Scientist: The target is a protease from unclassified Candidatus Melainabacteria.

Target sequence: MSKNQKVAIIIDQLFQDSEVTDPKDKLENKNFIVDVIGPNKSEEFIGKKGTKIKANKSIDEVSAADYVGLVIPGGWAPDKMRMNQKMVKFVEDINAKSKPIACICHGGSMLVEADIVKGKRLTSYASIRTDLINAGAKWVDKEVVVDGNLITSRTPADLPAFCAELLKALSLVEV

Starting minibinder: MEESESEEEENKKYKRSYKKELKELEQFLKIFEKKLEKAKRENKGGKENKKEIEEYRELLRILESRARIYRKRLSQ

A model of the two together, with the target as the first chain:
């Protein structure tokens, strides 16, 4: 049962490299299947630091029902992803099922676009703090914040705490 | 008013983050401007790379849009 649990990571160009690779490695080490979901299947995406990652799924071929959780990395990728209506809808659908959403750095722009932060306590990269506050969030400056199904962090330095809370949240999901 | 003063103090606290990120954005803008110009020259030379050109244009548009937001916030 846990061997078939899938976690989604959405991606586009100029993602923050470790914000994809660290959660992916941690999840796979716990026997989750990780789908890296891009706007196109098999396209190579290049991070801000040059890491190359192929998406093994297109946003057009996935459903929120297939995943037990979602990871939203930062970098500049969220600025592209938030303009993709199917990616925004995917975030909304995961949230509507109250599944864990782990969102780090600039990934908070996707939470804003999905309109799922009103009244939520969360954090992000500092440069999008105002965006989140204007969307109704209660922003705090902490390395990781958990509020219901939302797990948020600020920068790559926070990845250990981020991944720990993600794995904890996923361990509470029974299938 | 009190809310206005508190928000201004928080903005000053986070202006360093805007400045740092804006500098990074401007560096990426320069990189992709050069990549776009190179791709356009190669296209004129017969290379089939119109998709690459459009991808660089889209990235430049996205990065410039975010940079504009930060420049506006820094001017306040």

Every structure and binding outcome discussed here is computed rather than measured.

The first mutant is L59M+R68A. Binder L59 rests against target L14, while R68 has no steady contact. Is it predicted to bind more strongly than the starting design?

Colleague: Yes, more strongly, and it becomes the reference. M59 keeps target L14 and also reaches Q13 and K80, while A68 stays off the interface. The longer, flexible methionine probably fills this patch better, though the two replacements aren't tested apart.

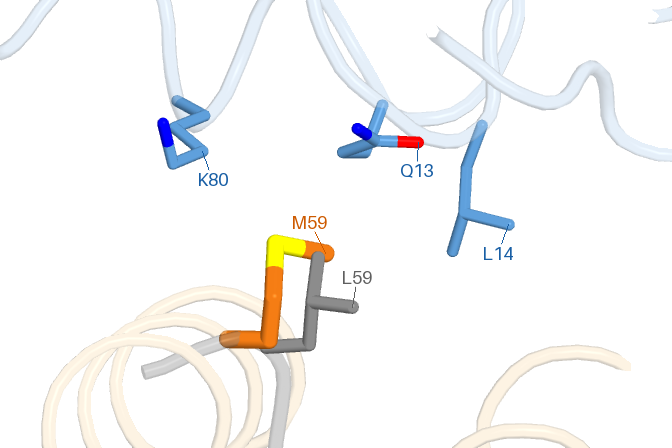
L59M beside target Q13, L14 and K80, with the old side chain gray, the new one orange and target residues blue. These views use one predicted model apiece and draw its polar contacts as dashes; the text goes by what most predictions agree on, which may be fewer bonds.

Scientist: In F32Y+E58T, the old phenylalanine lies on target L14 and the glutamate grazes K80. Where does this mutant stand?

Colleague: Level with the reference in predicted binding, so it isn't kept. Y32 only brushes target L14, and T58 skims K80 and M83. Neither position seems decisive.

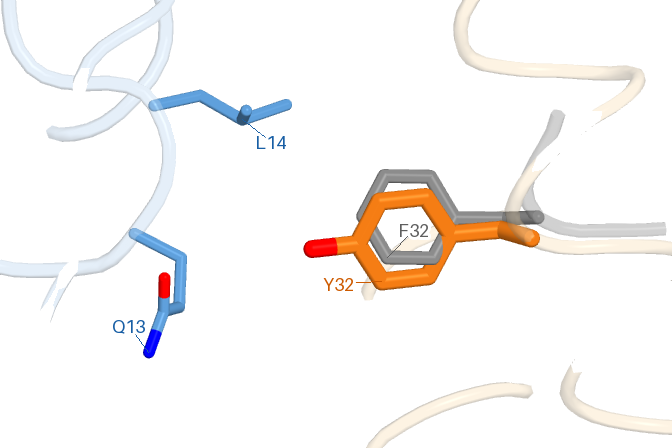
F32Y with target Q13 and L14.

Scientist: Binder F28 touches target L14, K48 and W76, and E54 makes no lasting contact. Does F28L+E54R improve predicted binding?

Colleague: No, it is on a par, and the reference stays. L28 keeps only target W76, and R54 finds no partner. The large ring appears dispensable.

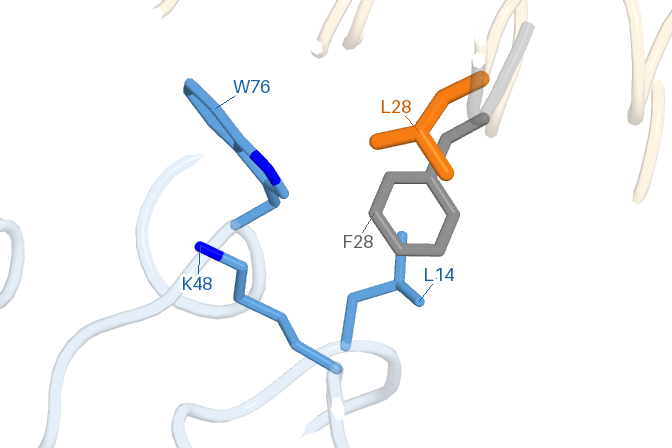
F28L with target L14, K48 and W76.

Scientist: Binder L25 sits on target W76, and I62 against D79 and K80. Does L25V+I62V hurt binding?

Colleague: Yes, badly, in the prediction. V25 still meets target W76, but V62 loses K80, and binder R66 loses a salt bridge to target D131. The shorter valines probably pack less snugly, though either could be responsible.

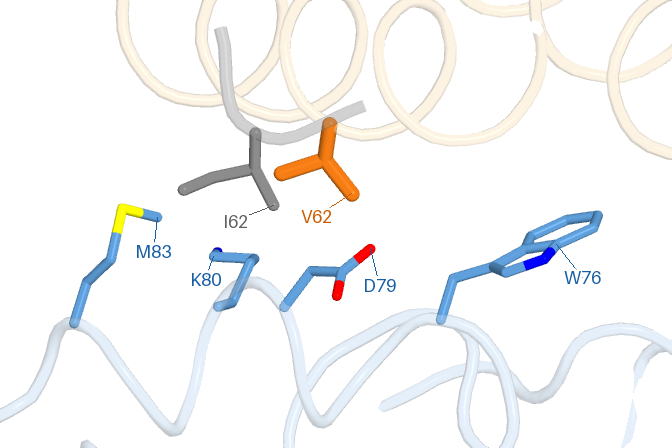
I62V with target W76, D79, K80 and M83.

Scientist: Binder L63 touches target L14 and W76. R66 lies against W76 and forms salt bridges with D79 and D131. Does L63F+R66K favour or disfavour binding?

Colleague: It disfavours predicted binding. F63 keeps both neighbours, but K66 bridges only to target D79. Arginine's broad charged tip may span two acids where lysine's cannot, although the bulkier F63 could also contribute.

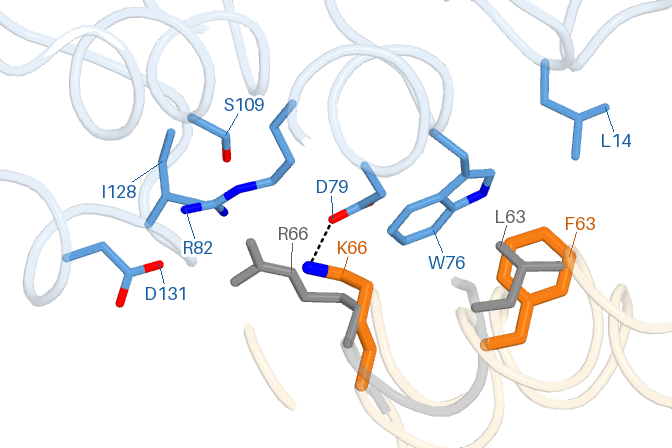
R66K and L63F with target L14, W76, D79, R82 and D131.

Scientist: Binder E21 hydrogen-bonds to target H106 and S127 and rests on W76 and Y125. L25 also touches W76. Is E21L+L25M a stronger binder?

Colleague: No, it is predicted to be far weaker, with no reliable placement on the target and so no contacts to read. Leucine cannot make glutamate's hydrogen bonds, which is a plausible cause, but M25 may share the blame.

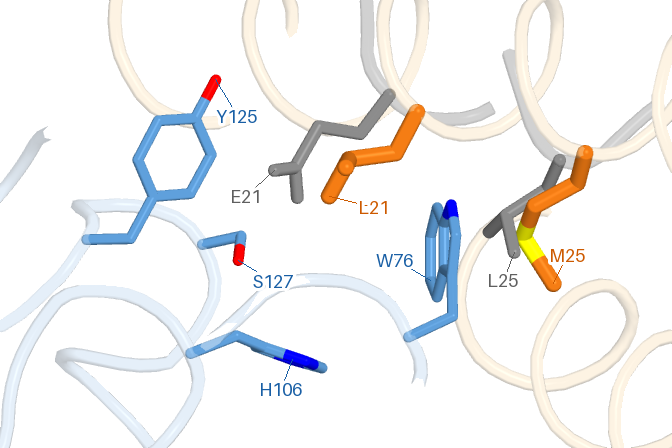
E21L and L25M with target W76, H106, Y125 and S127.

Scientist: R66F+Y70H changes the arginine that pairs with target D79 and D131, and a tyrosine that hydrogen-bonds to target S127. Where does it stand?

Colleague: Far behind the reference in the prediction, and its position on the target is uncertain. Phenylalanine offers the two acids no charge, and the shorter histidine may not reach S127. Either loss could matter.

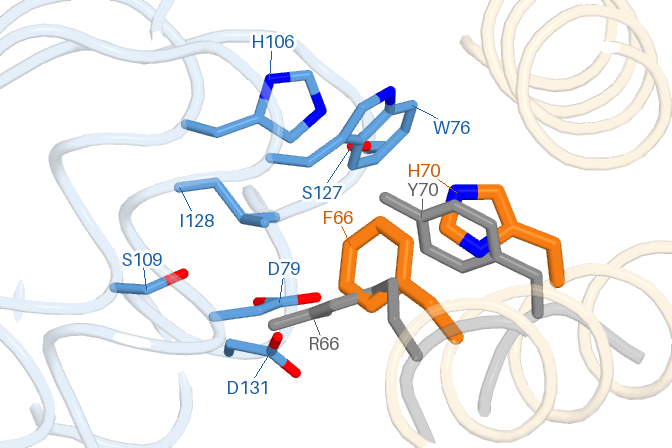
R66F and Y70H with target W76, D79, S127 and D131.

Scientist: Binder S17 lightly touches target A126 and S127, while M59 lies against Q13, L14 and K80. Does S17F+M59F improve binding?

Colleague: No, predicted binding is on a par, so neither is kept. F17 covers target Y125, A126 and S127, and F59 retains methionine's partners, but binder L63 loses target L14. Both rings seem to fit without a net benefit.

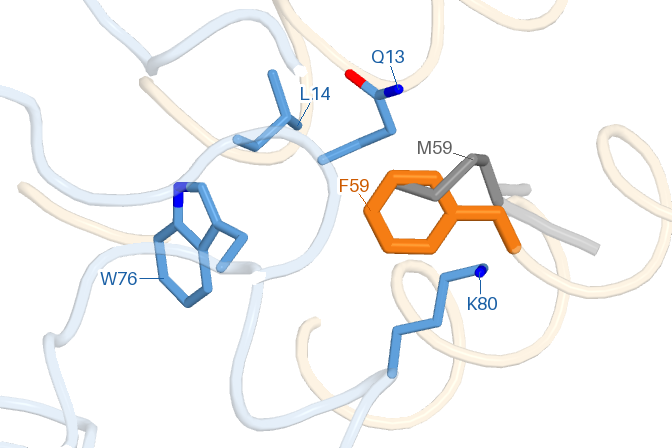
M59F with target Q13, L14, W76 and K80.

Scientist: Binder E24 forms a salt bridge with target K48 and touches W76, while E58 grazes K80. Does E24M+E58A hurt?

Colleague: Yes, it hurts predicted binding. M24 lies against target K48, K49 and W76, and A58 has no steady partner. The binder shifts, and its E21 loses the hydrogen bond to target H106. Since threonine was tolerated at 58, the lost charge pair at 24 is the likelier cause.

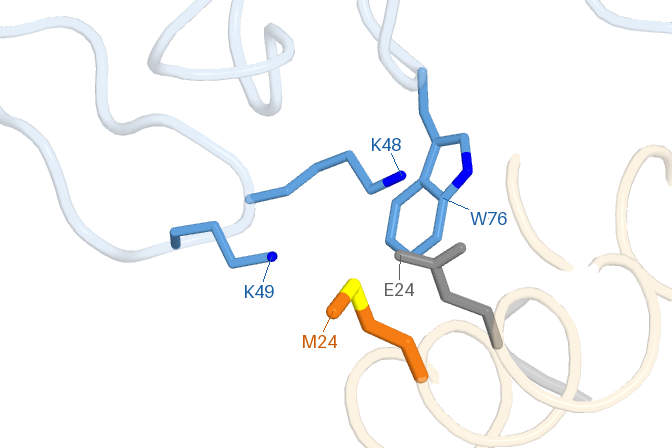
E24M with target K48, K49 and W76.

Scientist: E21D+E64T shortens the acid that bonds to target H106 and S127, and replaces a glutamate with no steady contact. Does it favour or disfavour binding?

Colleague: It favours predicted binding and becomes the reference, on top of L59M+R68A. D21 keeps both hydrogen bonds and still touches target W76 and Y125, while T64 stays off the interface. Binder S17 now settles against target A126 and S127, bonding to the latter's backbone. The shorter acid may let the first helix sit closer.

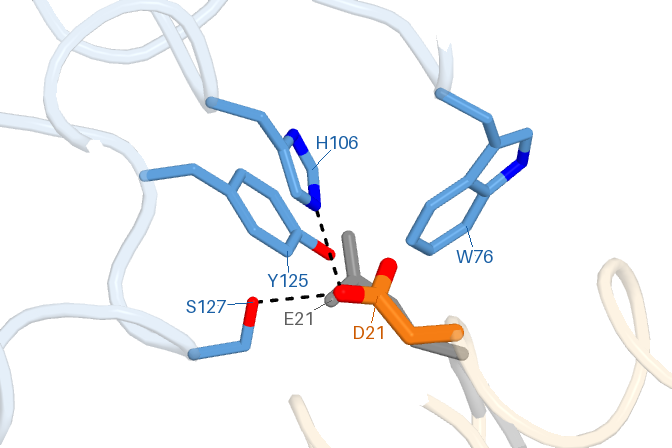
E21D with target W76, H106, Y125 and S127.

Scientist: Binder Y14 rests on target A126 and R129 and hydrogen-bonds to that arginine, while L25 sits on W76. Is Y14L+L25E stronger?

Colleague: No, far weaker by prediction. L14 of the binder only skims the target's A126 to T130 stretch, and E25 puts a charge against W76. Losing the tyrosine's bond and crowding an acid against a hydrophobic ring could both be costly.

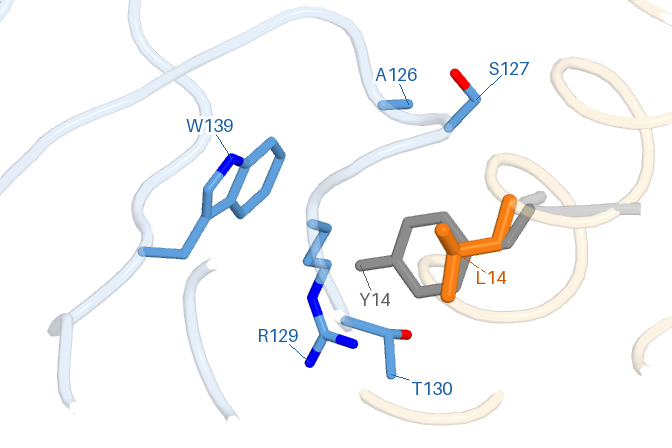
Y14L with target A126, S127, R129, T130 and W139.

Scientist: Binder K13 forms a salt bridge with target D141, and D21 bonds to H106 and S127. Where does K13Y+D21E stand?

Colleague: Far behind the reference in predicted binding. Y13 trades the salt bridge for contact with target A126. E21 keeps both bonds and adds one to W76, but binder S17 stops packing against target A126 and S127. Either the lost charge or the longer acid could explain it.

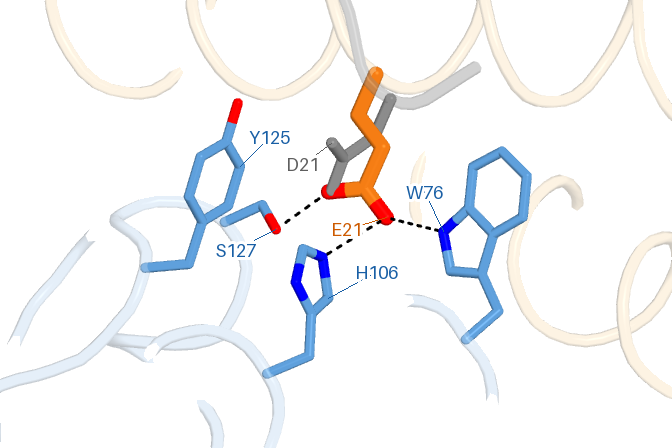
D21E with target W76, H106, Y125 and S127.

Scientist: D21E+K38E lengthens the same acid and changes a lysine with no steady target contact. Does predicted binding improve?

Colleague: No, it declines sharply. E21 has the same partners as aspartate, and E38 has none. However, binder S17 loses target A126 and its bond to the S127 backbone, and binder E24 packs less against target K48. That points to side-chain length at 21, though the charge reversal could contribute.

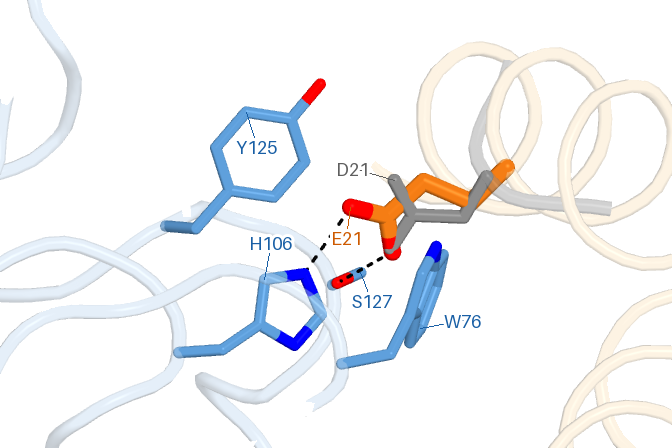
D21E with target W76, H106, Y125 and S127.

Scientist: And D21E+R61E, where binder R61 also has no lasting contact? Does that hurt?

Colleague: Yes, predicted binding suffers greatly. E21 bonds to target W76, H106 and S127, and E61 has no partner. Binder E58 gains a salt bridge to target K80, yet S17 loses its hold again. With the same result beside three different replacements, glutamate at 21 is the probable cause, perhaps by propping the helix away.

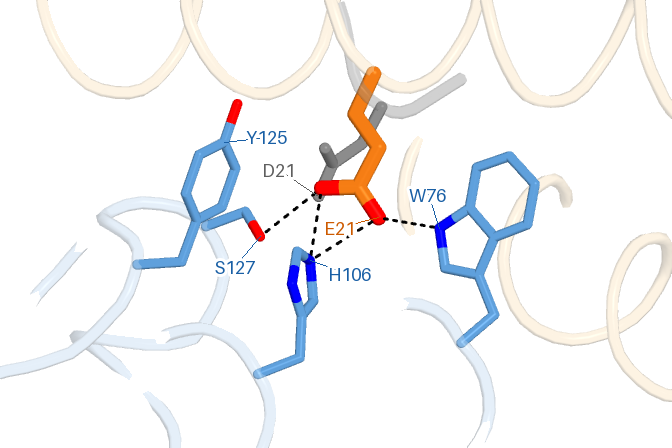
D21E with target W76, H106, Y125 and S127.

Scientist: Binder E10 just reaches target R129, and F28 touches L14, K48 and W76. Does E10K+F28V favour or disfavour binding?

Colleague: Neither, by prediction, so the reference stays. K10 has no steady contact, and V28 only brushes target L14 and W76. Both positions appear forgiving.

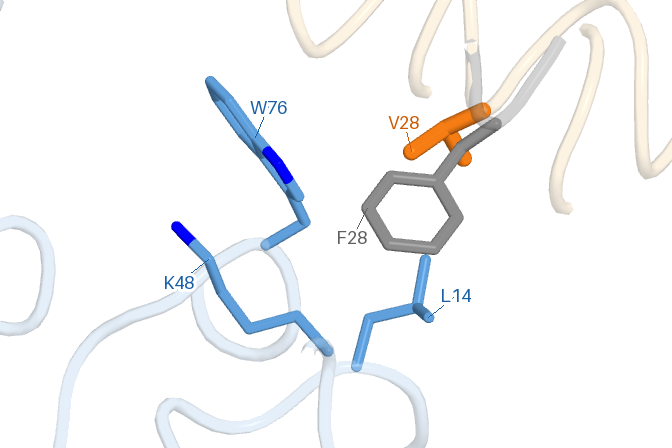
F28V with target L14, K48 and W76.

Scientist: F28D+Y70W changes that phenylalanine again, along with the tyrosine that touches target W76 and bonds to S127. Is it stronger?

Colleague: No, it is predicted to be weaker. D28 hydrogen-bonds to target W76, and W70 adds H106 and bonds to the S127 backbone, while binder S17 loses its own bond there. The larger ring may crowd out S17, or a charge at 28 may be less welcome than the smaller hydrophobic residues were.

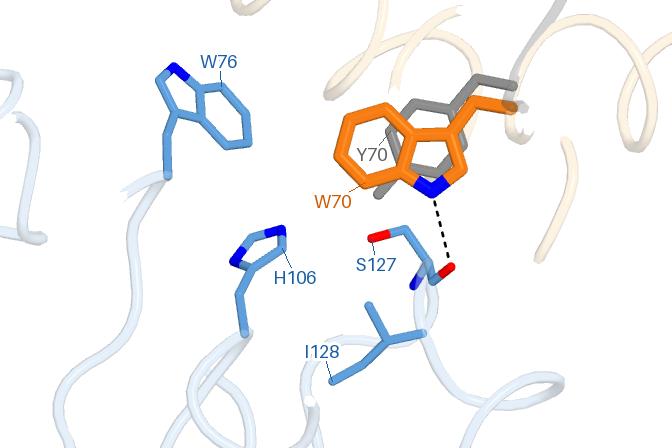
Y70W with target W76, H106, S127 and I128.

Scientist: Which design is best overall?

Colleague: The one carrying E21D+L59M+E64T+R68A, predicted to bind far better than the start, with a confidently modelled interface.

Final sequence: MEESESEEEENKKYKRSYKKDLKELEQFLKIFEKKLEKAKRENKGGKENKKEIEEYREMLRILTSRAAIYRKRLSQ

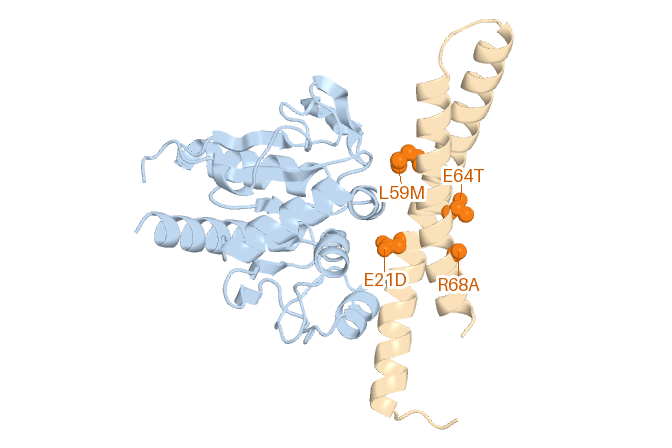
The whole final complex, with the target pale blue, the binder pale orange and side chains that differ from the start as orange spheres.

Scientist: What does this target want from a binder?

Colleague: The predictions favour two helices gathered around target W76. The best-supported preference is aspartate at binder 21, bonding to target H106 and S127 while letting binder S17 sit close. They also favour arginine at 66 for target D79 and D131, glutamate at 24 for K48, and tyrosines at 14 and 70 for R129 and S127. Binder K13 and R73 add salt bridges to target D141 and D131.

The hydrophobic contacts come from leucines at binder 25 and 63, isoleucine at 62, and methionine or phenylalanine at 59. Positions 10, 28 and 32 allow some variation.

The predictions argue against lengthening or neutralising the acid at 21, removing the charge at 24, replacing R66, or shrinking or charging the core at 25 and 62. Because replacements come in pairs, each individual preference remains an inference.